# A nanobody against a bacterial PC4-like domain

The surface this nanobody covered combined a set of β-strands, a neighbouring helix and the beginning of the target's chain, mixing hydrophobic side chains with polar and charged ones. The target was a Planctomycetota protein containing a transcriptional coactivator p15 (PC4) C-terminal domain, and the sequence used may be just one domain of it.

Target sequence: MKPVHVIRLRGITASVFANIAETKNGDVTFHKVSMQRTYKDGSEFKTTSTFGRDDLPIVRLLTDRAWQFILDTEATRGREENSAE

Starting nanobody (VHH): QVQLVESGGGLVQAGGSLRLSCAASGRDSNFQTMGWFRQAPGKEREIVGAIRKKKGRTYYADSVRGRVTISRDYAQNTVYLQMNSLKPEDTAVYYCAAYDYPVPTLREAQRYNPYWGQGTQVTVSS

Backbone model:
Amino acid sequence: MKPVHVIRLRGITASVFANIAETKNGDVTFHKVSMQRTYKDGSEFKTTSTFGRDDLPIVRLLTDRAWQFILDTEATRGREENSAE
Amino acid sequence: QVQLVESGGGLVQAGGSLRLSCAASGRDSNFQTMGWFRQAPGKEREIVGAIRKKKGRTYYADSVRGRVTISRDYAQNTVYLQMNSLKPEDTAVYYCAAYDYPVPTLREAQRYNPYWGQGTQVTVSS
Repeated sequence: MKPVHVIRLRGITASVFANIAETKNGDVTFHKVSMQRTYKDGSEFKTTSTFGRDDLPIVRLLTDRAWQFILDTEATRGREENSAE
Repeated sequence: QVQLVESGGGLVQAGGSLRLSCAASGRDSNFQTMGWFRQAPGKEREIVGAIRKKKGRTYYADSVRGRVTISRDYAQNTVYLQMNSLKPEDTAVYYCAAYDYPVPTLREAQRYNPYWGQGTQVTVSS
């Protein structure tokens, strides 16, 4: 599944994913965030979900930015139905 | 591995019409939502509209409302953008967009990062 939004800084990535739940009143979107660090192992790039001390300020920043993206996205809802025009 | 290929762009006189096509191919090309964006020179890419697989629901940006129609042919895995009453300000590169999930709103479609096509140029002359 492709993330709906990605924020990167210095090899650290926050990826935002969307999940849809059907309800009586229409579809509702929930967001989840995955945090990863990319590093080079030989000639390949790999990812990990562990972070060193100097990574943590960046993790904090990216978490805040992902949170802001989610809040902004969820604050405005489109019309339940858009007519063809 | 996903490919979106637009076609149908070109030069048209103001007041004219064009139909753009976007053929989807590759792994799992039965997308839950597809749509169209455009980018005029010097401007940010903006959503034109989108169509959901479920019930064929469509949604359109205010700037094109009433002048465009998005439709989809599931047998050919193709989405279309019919544009009528074209204006010089509609001049832009038009991009096909595809989403892995059913996007419920125009705002989410605009803010999310889809798979992109290569774009097709539409030029509307006065």

Residues are numbered sequentially along each chain, not by an antibody scheme. All structures and outcomes here were model-based predictions, and none was tested experimentally. Each design was built on the best design so far and compared with it.

## CDR3 across the strands and helix

Swapping binder tyrosine 101 to isoleucine left the nanobody a stronger predicted binder. The tyrosine had packed against target Val4 and Ala18, whereas isoleucine only grazed those residues, Met1 and Ile20. A compact aliphatic side chain may have suited this hydrophobic patch better than a ring. Ile101 was carried forward.

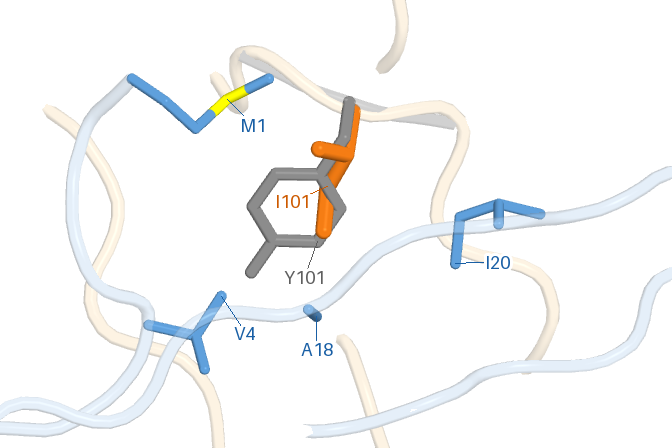
Tyrosine 101 to isoleucine, with the old side chain in gray, the new one in orange, and target Met1, Val4, Ala18 and Ile20 in blue. Throughout, dashed lines are the polar contacts of just the one model drawn; the text follows the consensus of the predictions, so the two can differ.

For arginine 107 to lysine, the computed verdict was an equivalent binder. Arginine had packed on target Thr76 and hydrogen-bonded to it. Lysine kept that bond and reached the backbone of target Asp72, while binder Arg57 picked up target Ala84. Either long, positive donor seemed to serve, and Arg107 stayed.

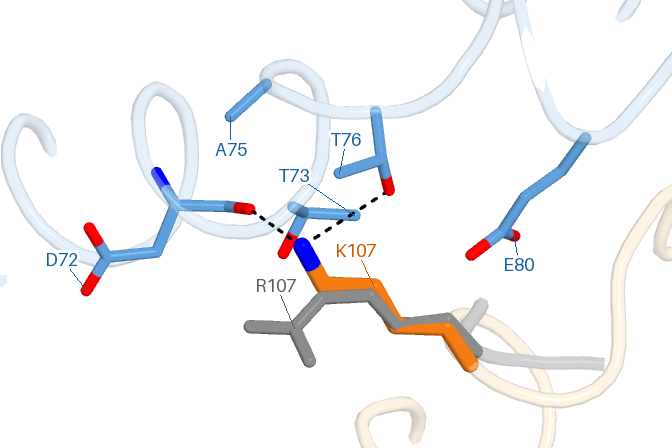
Arginine 107 to lysine, near target Asp72, Ala75 and Thr76.

Carrying glutamate 108 to glutamine, the binder formed a stronger predicted interaction. The neutral amide kept the hydrogen bond to target Thr29 but gave up a salt bridge with target Arg77. Binder Pro104 gained packing on target Asp27, and binder Arg111 on target Asp72, while binder Thr105 left target Glu80. Removing a negative charge may have helped the loop settle against these aspartates. Gln108 was kept.

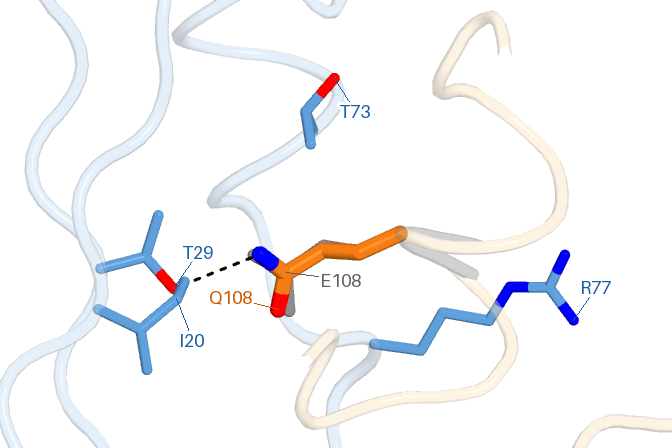
Glutamate 108 to glutamine, near target Thr29 and Arg77.

Changing tyrosine 112 to valine rendered the binder far less potent in the prediction. The tyrosine had packed among target Val4, Ala18 and Phe69 and hydrogen-bonded to His31. With valine, the complex could not be modelled reliably. A short side chain with no hydroxyl presumably could not replace this link between strands and helix.

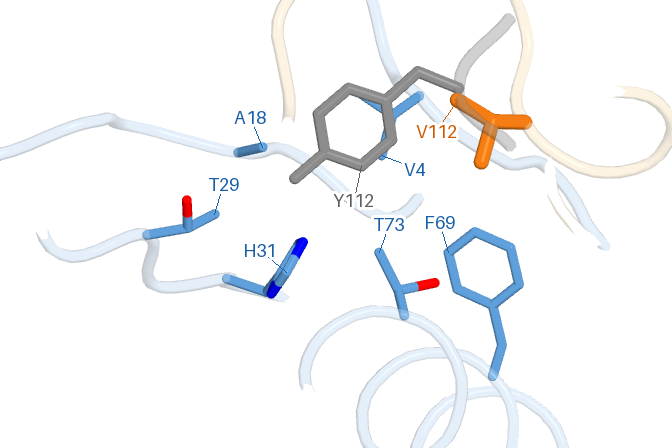
Tyrosine 112 to valine, near target Val4, Ala18, His31 and Phe69.

## The acidic edge, the helix face and CDR1

Introducing arginine 52 to threonine in CDR2 kept predicted affinity about the same. Arginine had formed a salt bridge with target Asp27, and threonine made no lasting contact. That charge pair apparently added little, perhaps because water competed for it. The best design so far retained Arg52.

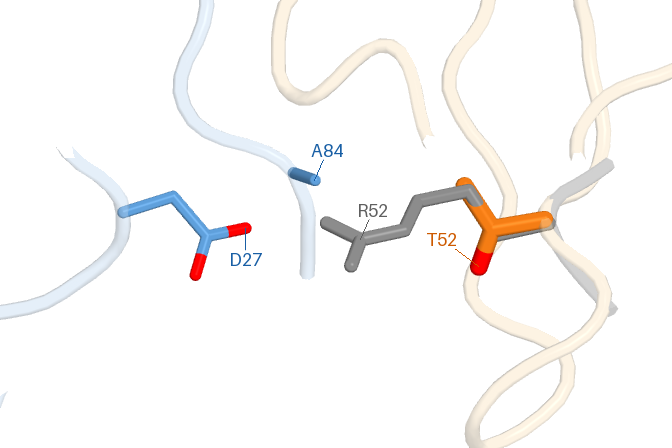
Arginine 52 to threonine, near target Asp27 and Ala84.

Predicted affinity after arginine 111 to histidine stood below that of the best design so far. Arginine had lain along the target helix, packing on Phe69, Asp72 and Thr73 and hydrogen-bonding to Thr73. Histidine touched only Phe69, probably lacking the reach to cover the helix and supply that bond.

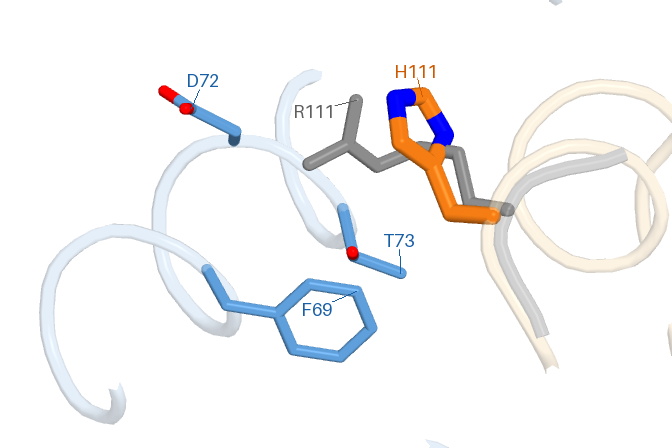
Arginine 111 to histidine, beside target Phe69, Asp72 and Thr73.

Swapping glutamine 32 to asparagine left an equally good predicted binder. Neither amide at this CDR1 position engaged the target steadily, so shortening it had little to disturb. Gln32 remained.

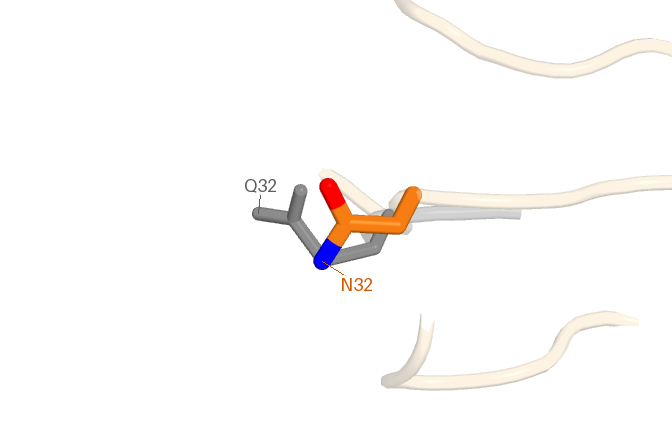
Glutamine 32 to asparagine, with no target residue close enough to draw.

## The end of the helix and the target's tail

For arginine 107 to lysine together with asparagine 113 to glutamate, the computed verdict was an improved binder. Arginine had hydrogen-bonded to the backbone of target Asp72. Lysine did too, and also bonded to the backbone of Ala75 and packed on Thr73, a plausible fit for a positive amine at a helix's carboxyl end. Position 113 kept its backbone pairing with target Val4.

Lysine alone had made little difference on an earlier background, and glutamate was never tested alone, so the gain could not be assigned to either. Both substitutions were carried forward.

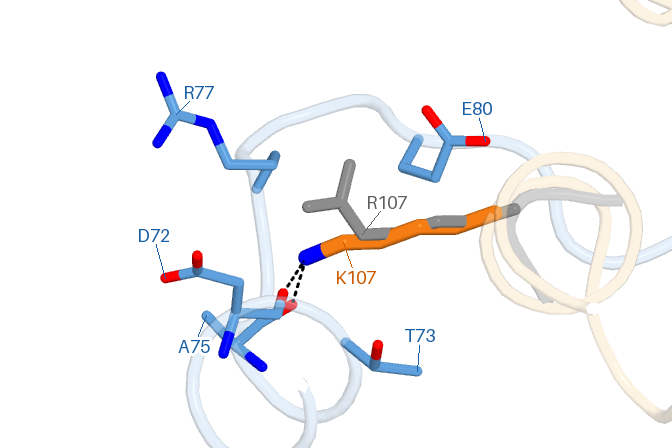
Arginine 107 to lysine, one of this design's substitutions, near target Asp72, Thr73 and Ala75.

Carrying tyrosine 59 to glycine, the binder formed a weaker predicted interaction. This CDR2 tyrosine had no persistent target contact by then, and glycine merely brushed Asn82 and Ser83 in the target's tail. Binder Pro104 and Leu106 gained contacts with that tail, but binder Lys107 lost its bond to target Ala75. The ring may have been supporting the binder's own loops.

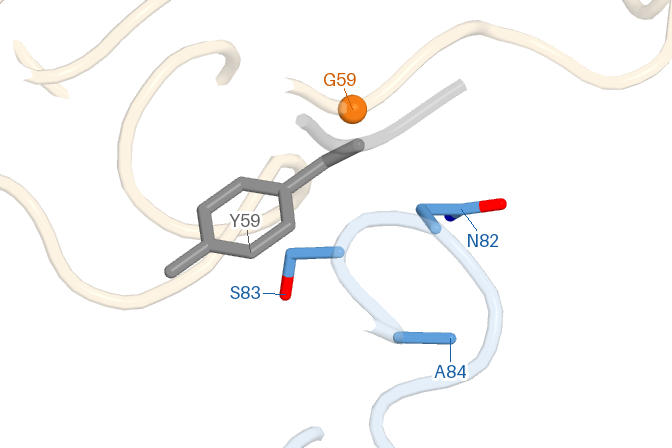
Tyrosine 59 to glycine, near target Asn82, Ser83 and Ala84.

## The hydrophobic patch and the middle of CDR3

Changing tyrosine 112 to phenylalanine rendered the binder far less potent in the prediction. The ring still packed on target Val4, Ala18 and Phe69 and added Thr73, but the hydrogen bond to His31 vanished. Binder Lys107 also lost target Thr73 and Ala75, and binder Arg111 traded packing on target Asp72 for a salt bridge. Since only a hydroxyl had been removed, its bond to His31 looked central to the interface.

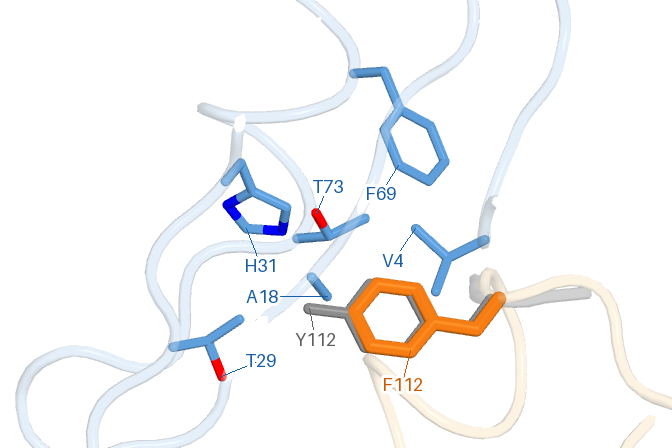
Tyrosine 112 to phenylalanine, near target Val4, Ala18, His31, Phe69 and Thr73.

Introducing isoleucine 101 to proline with glutamine 108 to alanine lowered predicted affinity sharply. Isoleucine had by then been resting on target Ile20, whereas proline packed on Val4 and Ala18. Alanine lost glutamine's bond to target Thr29 and only skimmed Thr73.

The whole binder shifted: its Glu113 gained contacts with target Val4 and His5, while its Pro104 left target Asp27 and its Lys107 left target Thr73. A constrained backbone, the missing hydrogen bond or both could have been responsible.

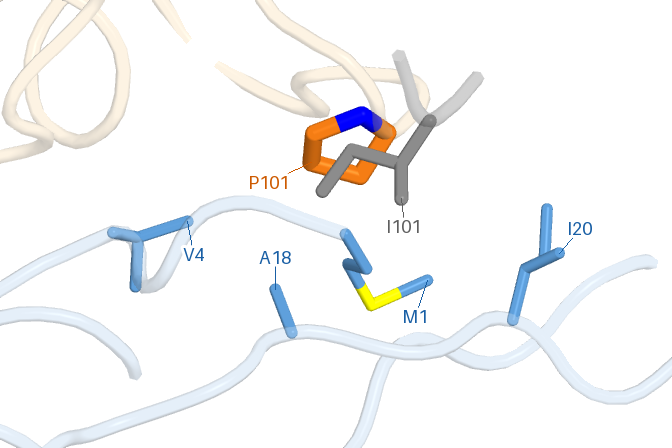
Isoleucine 101 to proline, one of this design's substitutions, near target Met1, Val4, Ala18 and Ile20.

Predicted affinity after threonine 105 to valine stood far below that of the best design so far. Threonine had no stable target contact, yet valine yielded no trustworthy model of the complex. The side chains are similar in shape, so the hydroxyl may have helped hold CDR3 in place, though the interface contacts could not show this.

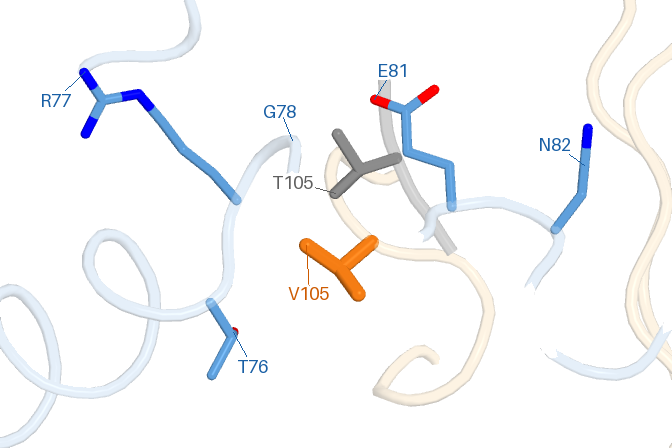
Threonine 105 to valine, near target Thr76, Arg77, Glu81 and Asn82.

## The target's N-terminus and helix

Swapping aspartate 100 to valine and tyrosine 115 to glutamine left a weaker predicted binder. Aspartate had hydrogen-bonded to the backbone of target Lys2, and tyrosine had packed against the same residue. Valine made no regular contact and glutamine scarcely reached it. A looser hold on the N-terminus probably explained the loss, but the substitutions' shares could not be separated.

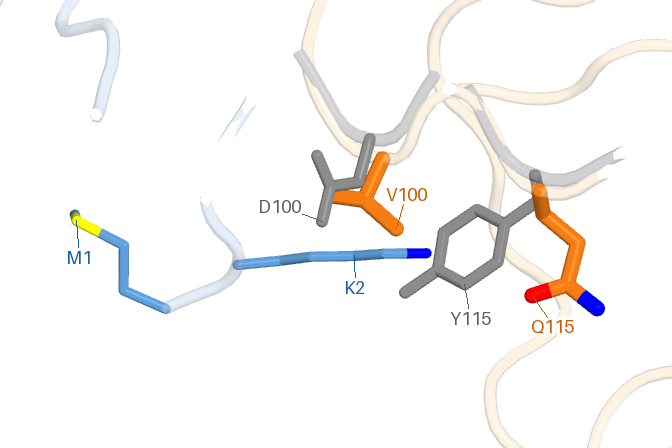
Aspartate 100 to valine and tyrosine 115 to glutamine, near target Met1 and Lys2.

For threonine 58 to isoleucine with arginine 111 to tyrosine, the computed verdict was an impaired binder. Position 58 went from no consistent contact to a faint touch on target Glu85. Tyr111 preserved the packing on target Phe69, Asp72 and Thr73 but lost the hydrogen bond to Thr73, and binder Lys107 moved from target Thr73 and Ala75 to Thr76. Histidine at 111 had lost the same bond, suggesting that it mattered, although Ile58 may have contributed here.

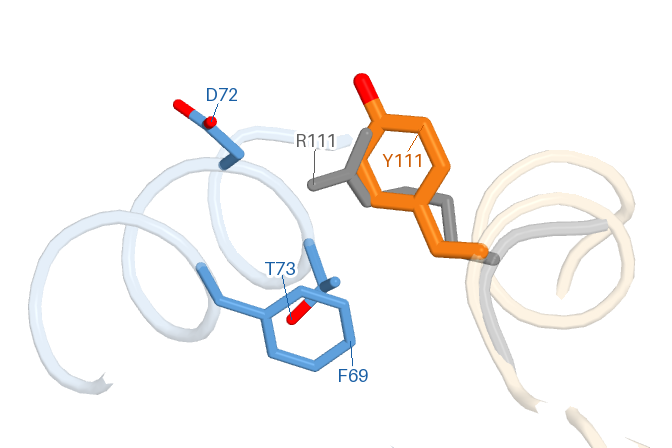
Arginine 111 to tyrosine, one of this design's substitutions, beside target Phe69, Asp72 and Thr73.

## CDR3 from positions 101 to 106

Carrying isoleucine 101 back to tyrosine, the binder formed a weaker predicted interaction. Isoleucine had packed only on target Ile20, while tyrosine also covered Met1, Val4 and Ala18 and hydrogen-bonded to the Lys2 backbone. The richer contacts did not explain the result, but isoleucine had now been favored over tyrosine on two backgrounds.

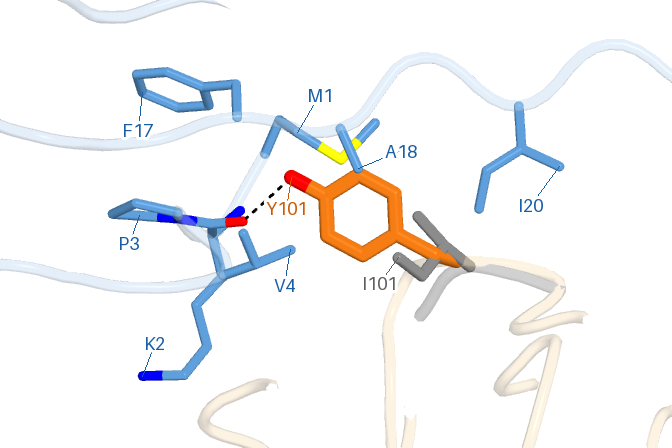
Isoleucine 101 to tyrosine, near target Met1, Lys2, Val4, Ala18 and Ile20.

Changing proline 104 to tyrosine rendered the binder far less potent in the prediction. Proline had packed on target Ile20 and Asp27. Tyrosine kept Asp27 and hydrogen-bonded to it, but left Ile20. Binder Arg52 and Lys54 lost their salt bridges to target Asp27 and Glu22, and binder Gln108 lost its bond to target Thr29. The larger, less constrained residue probably disturbed how the loops sat on the strands.

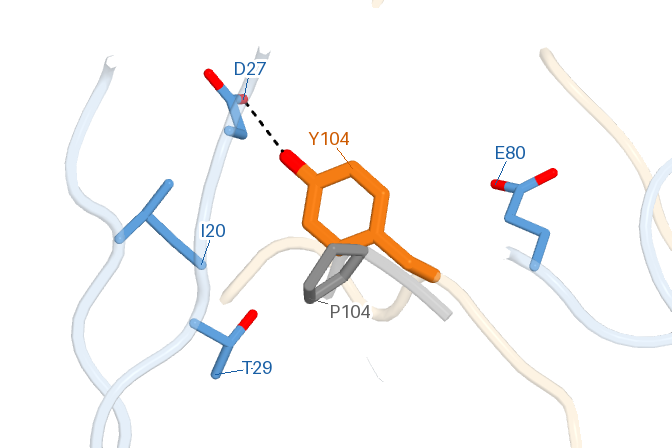
Proline 104 to tyrosine, near target Ile20, Asp27 and Thr29.

Introducing threonine 105 to alanine lowered predicted affinity steeply. Although threonine had no regular partner on the target, the alanine variant could not be placed with confidence. Both replacements tried here lacked the hydroxyl, which strengthened the inference that it helped organize the loop.

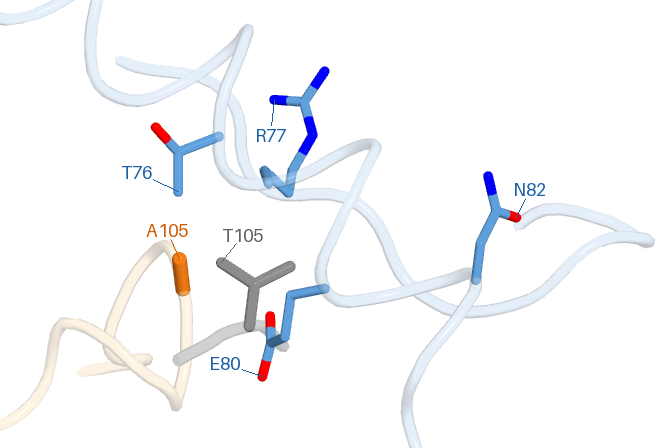
Threonine 105 to alanine, near target Thr76, Arg77, Glu80 and Asn82.

Predicted affinity after leucine 106 to asparagine stood below that of the best design so far. Neither residue held a steady target contact, but neighbouring Lys107 lost its packing on target Thr73 and its bond to the Ala75 backbone. Leucine's hydrophobic bulk may have helped position that lysine.

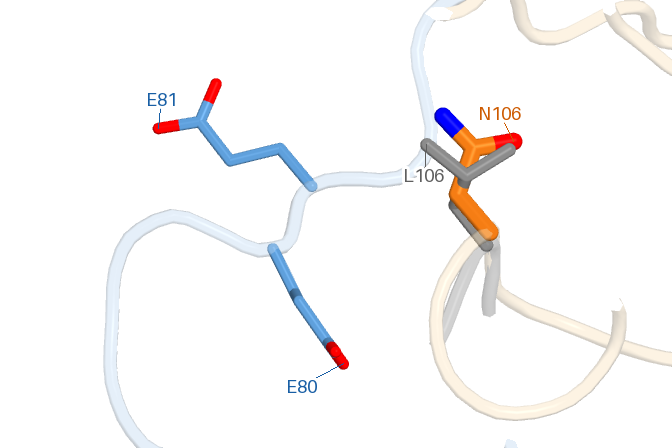
Leucine 106 to asparagine, near target Glu80 and Glu81.

## The assembled interface

The best design overall combined tyrosine 101 to isoleucine, arginine 107 to lysine, glutamate 108 to glutamine and asparagine 113 to glutamate. It was predicted to bind far better than the starting nanobody, with a confidently modelled interface.

Final sequence: QVQLVESGGGLVQAGGSLRLSCAASGRDSNFQTMGWFRQAPGKEREIVGAIRKKKGRTYYADSVRGRVTISRDYAQNTVYLQMNSLKPEDTAVYYCAAYDIPVPTLKQAQRYEPYWGQGTQVTVSS

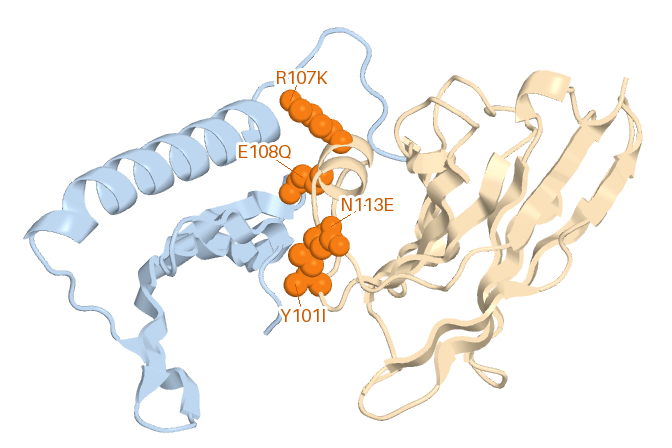
The final complex, with the target in pale blue, the binder in pale orange and the side chains that differ from the start as orange spheres.

## What this target wants from a binder

The predictions favored an interface carried by CDR3. Binder position 112 needed tyrosine, with its ring on target Val4, Ala18 and Phe69 and its hydroxyl at His31. Around target Ile20, they favored isoleucine at 101 and proline at 104, alongside the untested Pro102. Neutral glutamine at 108 was preferred to glutamate opposite target Thr29.

Along the target helix, the preferred residue at binder position 111 was arginine, which both packed and donated a hydrogen bond. Lys107, reaching the backbone at the helix end, was favored in combination with Glu113, whose backbone paired with target Val4. Asp100 and Tyr115 were best retained as a pair around target Lys2, while Arg52 and Gln32 tolerated the changes tried.

The predictions argued against removing the hydroxyl at 105 or 112, putting tyrosine at 101 or 104, or assuming that Tyr59, Thr105 and Leu106 were free to change because they lacked steady target contacts.